Student: A tyrosine sits beside a stretch of helix rich in valine, alanine and leucine on our target, a YdaS family helix-turn-helix protein from Sutterella.

Target sequence: MTTTTSKQDFITSVVREFGENAGSRGNGESALAKACGVSRITVRNWKKKNSVSAAYADKVAELTGVPAYRLNAEQRLGVEAVASKLGLV

Starting minibinder: VLSKRDLREIIKIVARNIIRLLRDLKDASDDGDPEEVKDYKRSALSFLSAFIEAFERYLEKNGSKDSEATKIIKALIKELEELMKLIEKLED

In silico complex, binder last:
Amino acid sequence: MTTTTSKQDFITSVVREFGENAGSRGNGESALAKACGVSRITVRNWKKKNSVSAAYADKVAELTGVPAYRLNAEQRLGVEAVASKLGLV
Amino acid sequence: VLSKRDLREIIKIVARNIIRLLRDLKDASDDGDPEEVKDYKRSALSFLSAFIEAFERYLEKNGSKDSEATKIIKALIKELEELMKLIEKLED
Repeated sequence: MTTTTSKQDFITSVVREFGENAGSRGNGESALAKACGVSRITVRNWKKKNSVSAAYADKVAELTGVPAYRLNAEQRLGVEAVASKLGLV
Repeated sequence: VLSKRDLREIIKIVARNIIRLLRDLKDASDDGDPEEVKDYKRSALSFLSAFIEAFERYLEKNGSKDSEATKIIKALIKELEELMKLIEKLED
């Protein structure tokens, strides 16, 4: 059991939704991998880390409509921390 | 209203993330793969834009006053925009 972090990983949801929108029947890994030009294993690792690597965050954002900073865990944390201290969230 | 402590913490977070993105760009450049560098540049620009957007939202809510916090946030936006210009030129 993980801590208070989401039990349903955010990236897992993003990958699944991309696959569904593309008409794929599976978990979306192959569909997103093909669209990004990476291996399915790469997408699976993104799901395990709950983070798209920084090099691909913008490309995945274009494909999924999710803002790039939310896709990479370090960027997400940094922007969310700043937004919180600014009183925006 | 932002406290001076909150401003200091914000600056630390932004600086730490700038250092990391610059290290990623340097590592990509050392790998010698132009597409990797291009991808990291685009990601870095999107990331810096997200900080700027948060700062701009703060100014929309609070920026009509001539406060020290407002002045510092405007300066941060300007510095981030200059950094973005420098990053855009890296592969030129």

Tutor: Two binder helices face that surface. Every structure and binding outcome here comes from computation, not measurement.

Student: What happens to binding when the binder carries D39->G?

Tutor: Binding probably improves, making this the incumbent, our best so far. Aspartate in the second helix rests against target A55, while glycine only grazes target A54 and A55. Removing the side chain may let the helix sit closer.

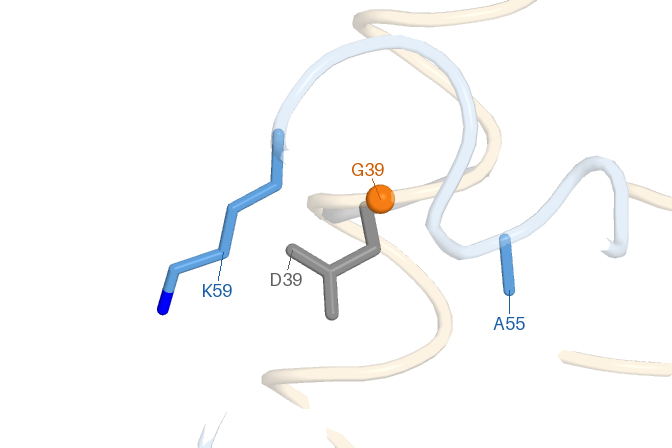
D39->G near target A55 and K59, with the old side chain gray, the new orange and target residues blue. Each close-up shows one of several predicted models, with close polar atoms joined by dashes; the text goes by what most predictions agree on, which may be fewer bonds.

Student: Does L2->F tend to improve or spoil binding?

Tutor: It tends to spoil it, in the prediction. This loop leucine lies against target L86, but the bulkier ring finds no steady partner. Binder S46 also loses its hydrogen bond to target D58.

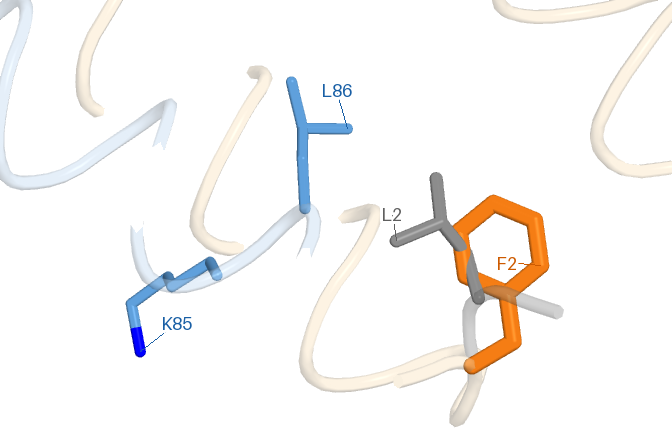
L2->F beside target K85 and L86.

Student: What happens in the I10->E variant?

Tutor: Binding likely drops sharply, with no reliable placement on the target. Isoleucine in the first helix covers target V82, K85 and L86, and burying a charge there is probably costly.

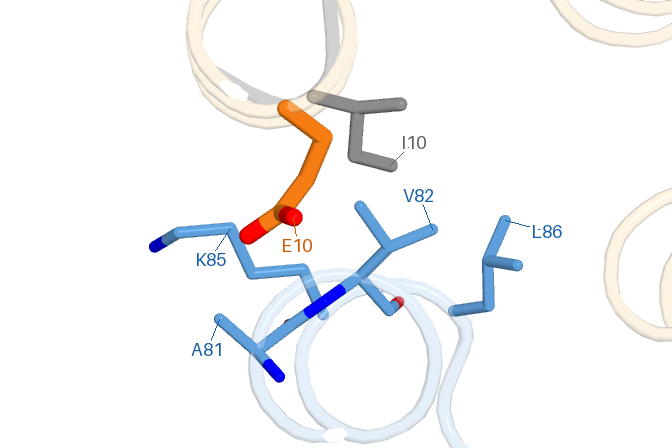
I10->E overlaid on the earlier pose, with target V82, K85 and L86.

Student: Do I10->K, I13->L, A50->I and F51->Y together give better affinity than the incumbent has?

Tutor: No, far poorer predicted affinity, and no trustworthy pose. The original residues cover a largely nonpolar face from target Y69 to L86. A charge at 10 is again suspect, but no mutation is isolated.

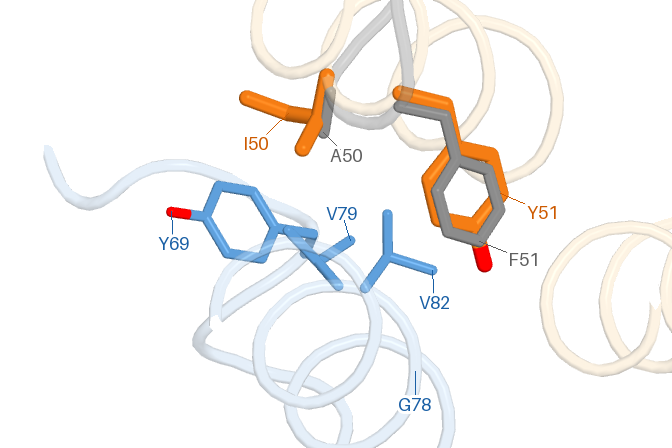
F51->Y and A50->I overlaid on the earlier pose, with target Y69, G78, V79 and V82.

Student: Might I13->V, S46->T, A50->F and F55->I be expected to bind more poorly?

Tutor: Yes, much poorer binding is expected. On the target, position 13 gives up A81 and K85, 46 its hydrogen bond to D58, 50 its contact with Y69, and 55 its contact with V82. New contacts elsewhere apparently cannot compensate.

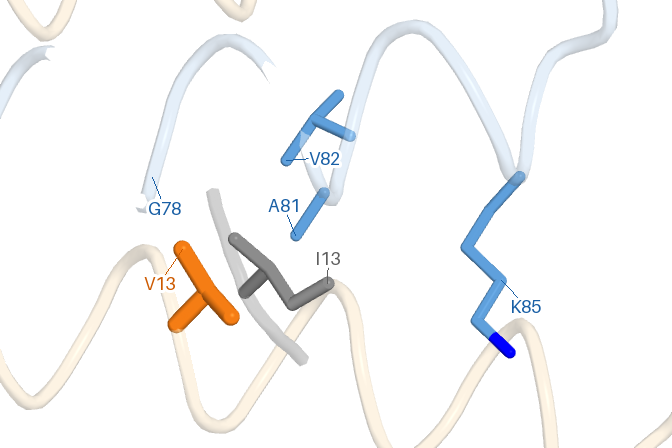
I13->V with target G78, A81, V82 and K85.

Student: Would you expect V14->M with R20->Y to help engagement?

Tutor: No, it should hinder it greatly. Position 14 skims target V82 either way, tyrosine drops arginine's faint contact with target E74, and binder S46 loses its hydrogen bond. These small changes don't fully explain the fall.

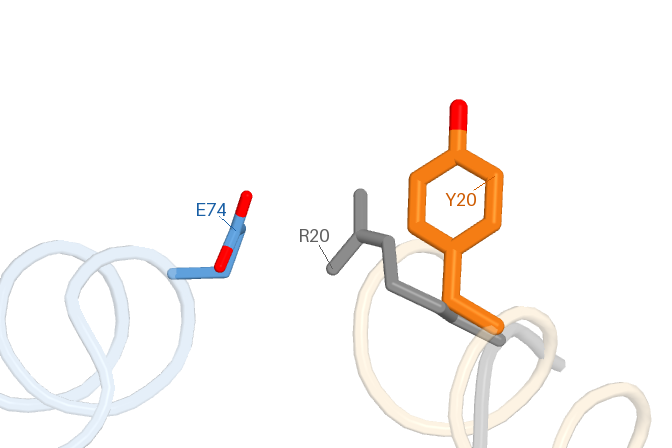
R20->Y near target E74.

Student: What happens with G39->T?

Tutor: Binding probably deteriorates badly. Threonine presses on target A55, as aspartate did, while binder I13 leaves target A81 and S46 loses its bond to target D58. A side chain here may wedge the partners apart.

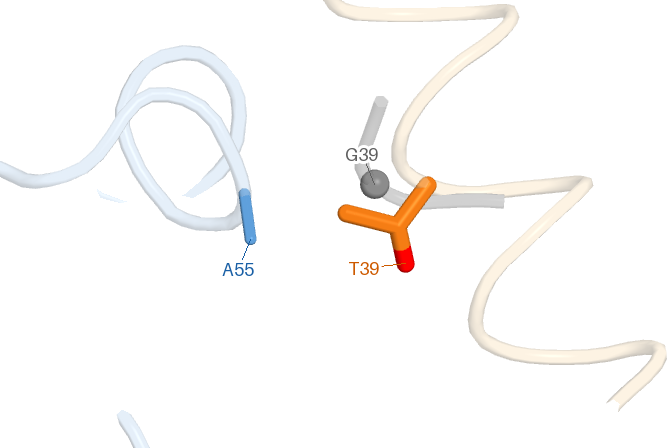
G39->T beside target A55.

Student: Do I13->V, Y40->S, F47->Y and F55->K improve or spoil binding?

Tutor: They are predicted to spoil it severely, leaving no dependable pose. The three aromatics meet target A54, A55, Q75, V79, V82 and L86. Losing two rings and making another more polar plausibly undermines that packing.

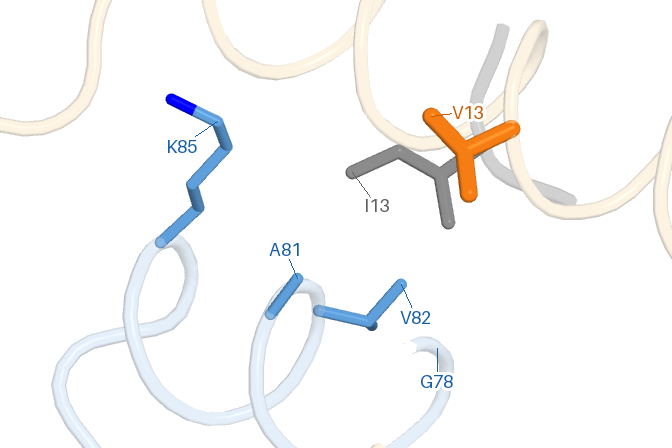
I13->V overlaid on the earlier pose, with target G78, A81, V82 and K85.

Student: And binding in the A50->S, F55->Y variant?

Tutor: It likely goes down. Serine keeps target Y69 and V79, but tyrosine holds only target L86, releasing V82, and binder I13 loses contacts too. Either new hydroxyl may suit this greasy surface poorly.

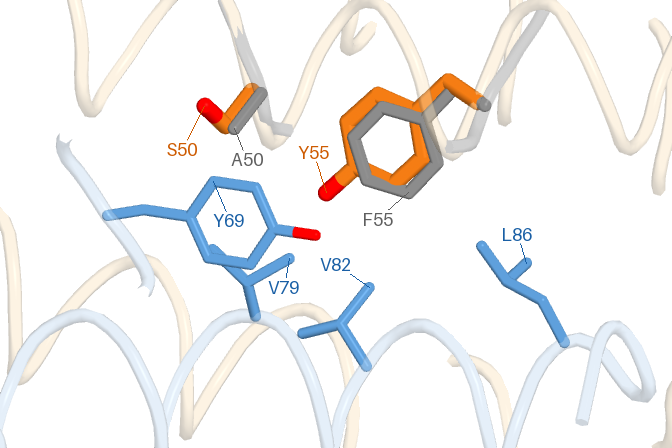
A50->S and F55->Y with target Y69, V79, V82 and L86.

Student: Do I13->Y, G39->V, F51->V and Y58->M give better affinity?

Tutor: No, much poorer modelled affinity, without a credible pose. They add bulk near target G78 and A55 while removing rings from target V82 and L86. Any of these could be responsible.

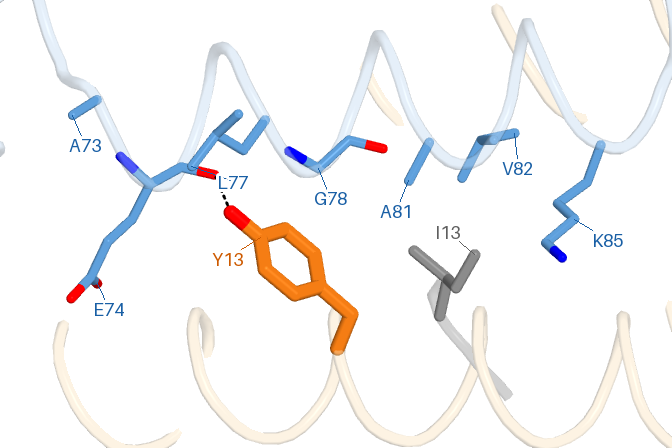
I13->Y with target G78, A81, V82 and K85.

Student: Might L2->I with F51->Y bind more poorly?

Tutor: No; it should bind better, and becomes the incumbent. Tyrosine preserves the ring's contacts with target G78, V79 and V82 and adds a hydrogen bond to target Q75, which binder S43 relinquishes. Isoleucine only brushes target L86, and binder D6 gains a salt bridge to target K85. The hydroxyl is an appealing explanation, but the mutations share the credit.

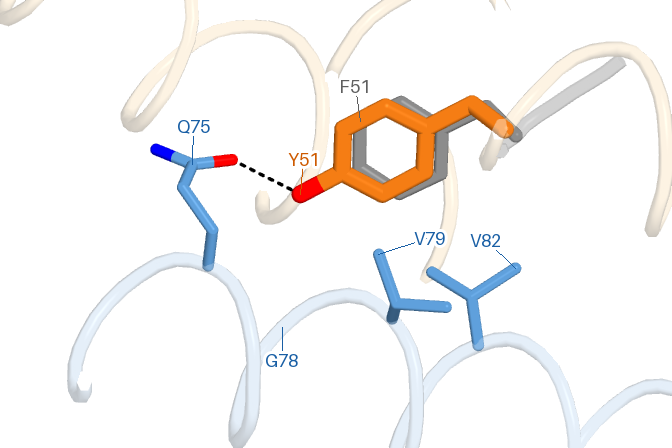
F51->Y with target Q75, G78, V79 and V82.

Student: Would E9->A, I10->R, G39->M and F47->M help engagement?

Tutor: No, they should hinder it severely, and no convincing pose emerges. They remove glutamate's contact with target K85, put a charge at 10, fill the space at 39 and pull a ring from the pocket by target Y69. Their effects cannot be separated.

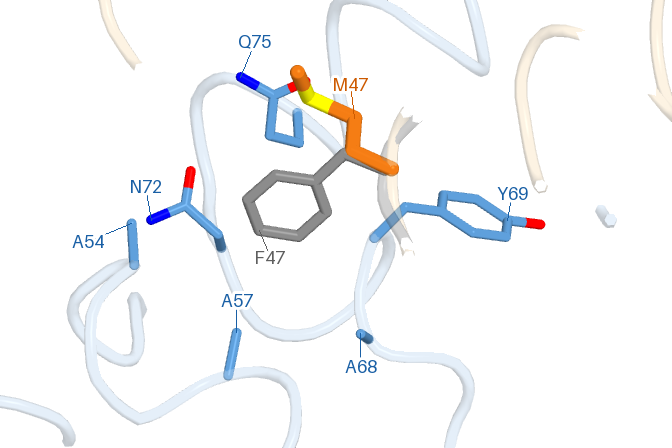
F47->M overlaid on the earlier pose, with target A54, A57, A68, Y69, N72 and Q75.

Student: What happens with I10->V?

Tutor: Binding probably stays level, so the incumbent stands. Valine loses target L86 but retains V82 and K85, suggesting that nonpolar character matters more here than reach.

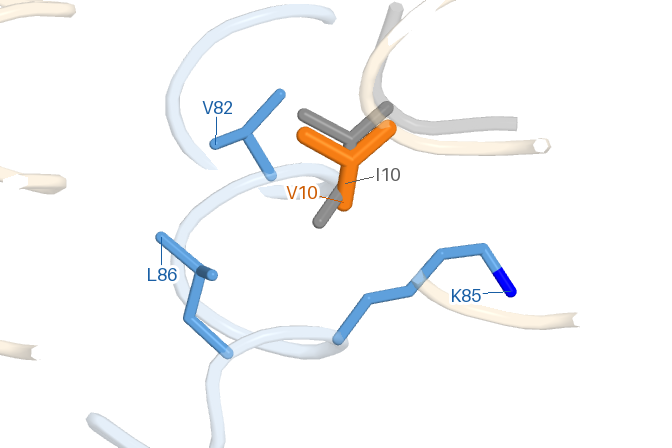
I10->V with target V82, K85 and L86.

Student: Does R20->N tend to improve or spoil binding?

Tutor: It seems to do neither in the model, and is not kept. A hydrogen bond replaces the salt bridge to target E74, so the charge looks dispensable.

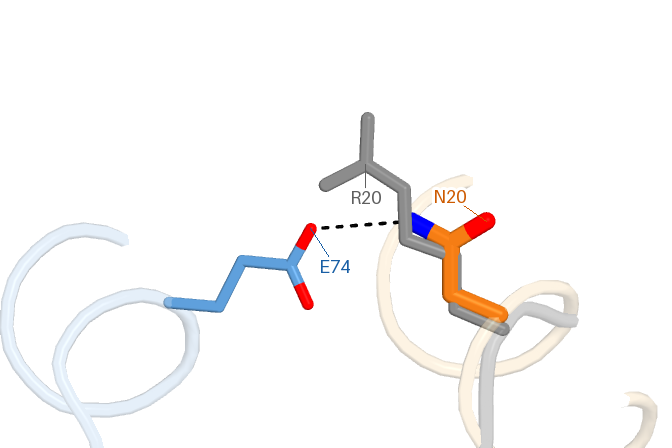
R20->N near target E74.

Student: What about the I13->V, R20->N variant?

Tutor: Binding likely stays put, and so does the incumbent. Valine keeps target G78 and V82 without K85, asparagine bonds to target E74, and binder R42 gains a salt bridge to target D58. Valine at 13 alone therefore seems unlikely to explain the earlier collapses.

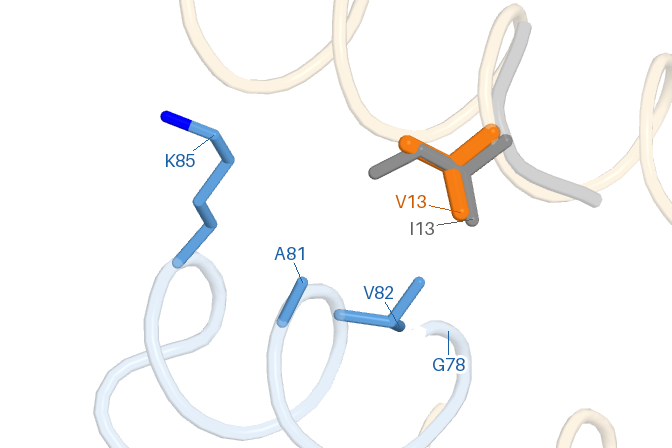
I13->V with target G78, A81, V82 and K85.

Student: Do I10->V, N17->V, R20->N and R57->Q give better affinity?

Tutor: Yes, better predicted affinity, and all four carry forward. Positions 10 and 20 behave as they did singly, valine at 17 eases off target Q75, glutamine still meets target L88, and binder F55 regains target V82. Since the mutations at 10 and 20 were each neutral, the other two or the combination may matter; the contacts don't settle it.

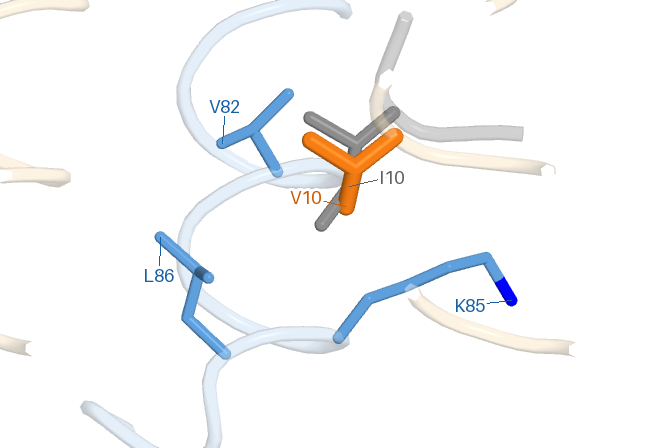
I10->V with target V82, K85 and L86.

Student: Might F47->L bind more poorly?

Tutor: Yes, poorer binding is expected. Phenylalanine nestles among target A54, A57, A68, Y69, N72 and Q75, whereas leucine reaches only Q75. Binder S43 and S46 lose their bonds to target D58, and Y51 its bond to target Q75, so the ring probably seats the whole helix.

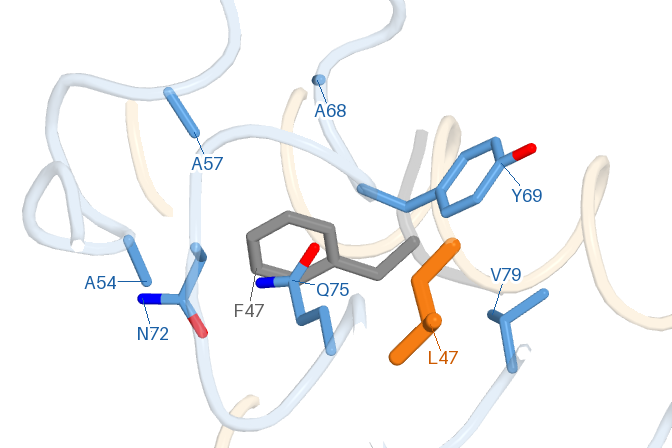
F47->L with target A54, A57, A68, Y69, N72 and Q75.

Student: Would R42->G help engagement?

Tutor: No, predicted engagement seems unaffected, and arginine stays. Its salt bridges to target D58 and E62 vanish, perhaps cheaply because water competes for such charges.

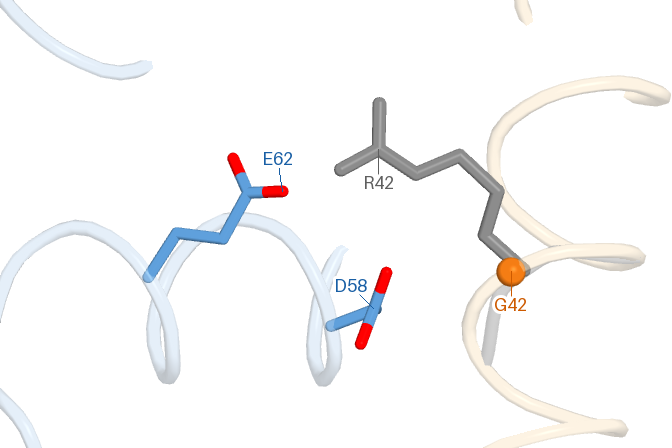
R42->G near target D58 and E62.

Student: What happens when the binder's own alanine changes, A54->L?

Tutor: Binding probably stays level. Alanine skims target L86 and L88, while leucine nestles against V79, V82, A83 and L88. But binder Y51 loses its hydrogen bond and F55 leaves target V82, possibly cancelling the gain. The incumbent remains.

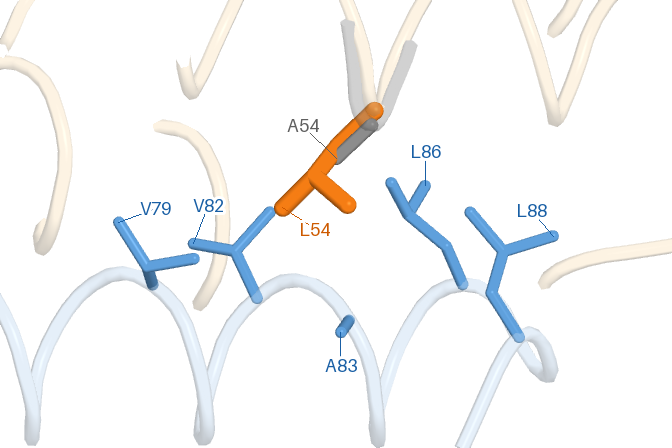
A54->L with target V79, V82, A83, L86 and L88.

Student: Which design is best overall?

Tutor: The one carrying L2->I, I10->V, N17->V, R20->N, D39->G, F51->Y and R57->Q, with a confidently modelled interface and far better predicted binding than the start.

Final sequence: VISKRDLREVIKIVARVIINLLRDLKDASDDGDPEEVKGYKRSALSFLSAYIEAFEQYLEKNGSKDSEATKIIKALIKELEELMKLIEKLED

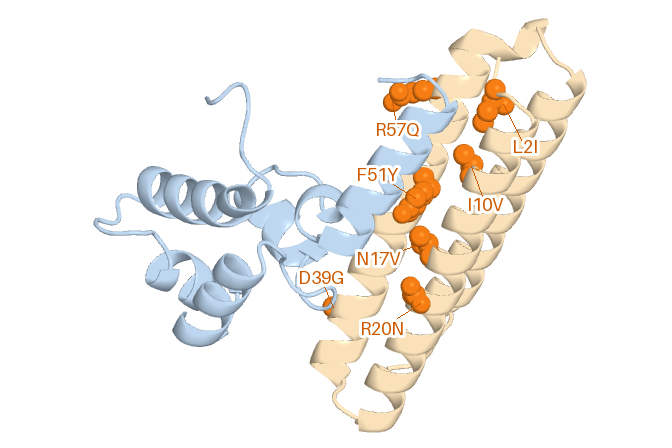
The final complex, target pale blue and binder pale orange, with side chains changed from the start as orange spheres.

Student: So what does this target want from a binder?

Tutor: The predictions favor phenylalanine at 47 in the pocket by target Y69, isoleucine or valine at 10 and 13 along the target's V82 helix, and glycine at 39 beside target A55. The best design also has tyrosine at 51 bonding to target Q75, phenylalanine at 55 over V82 and L86, a small alanine at 50, and serines at 43 and 46 bonding to target D58. Salt bridges from 20 and 42 appear optional. The predictions argue against charge at 10, larger residues at 39, phenylalanine at 2, leucine at 47, and added contacts that displace existing ones.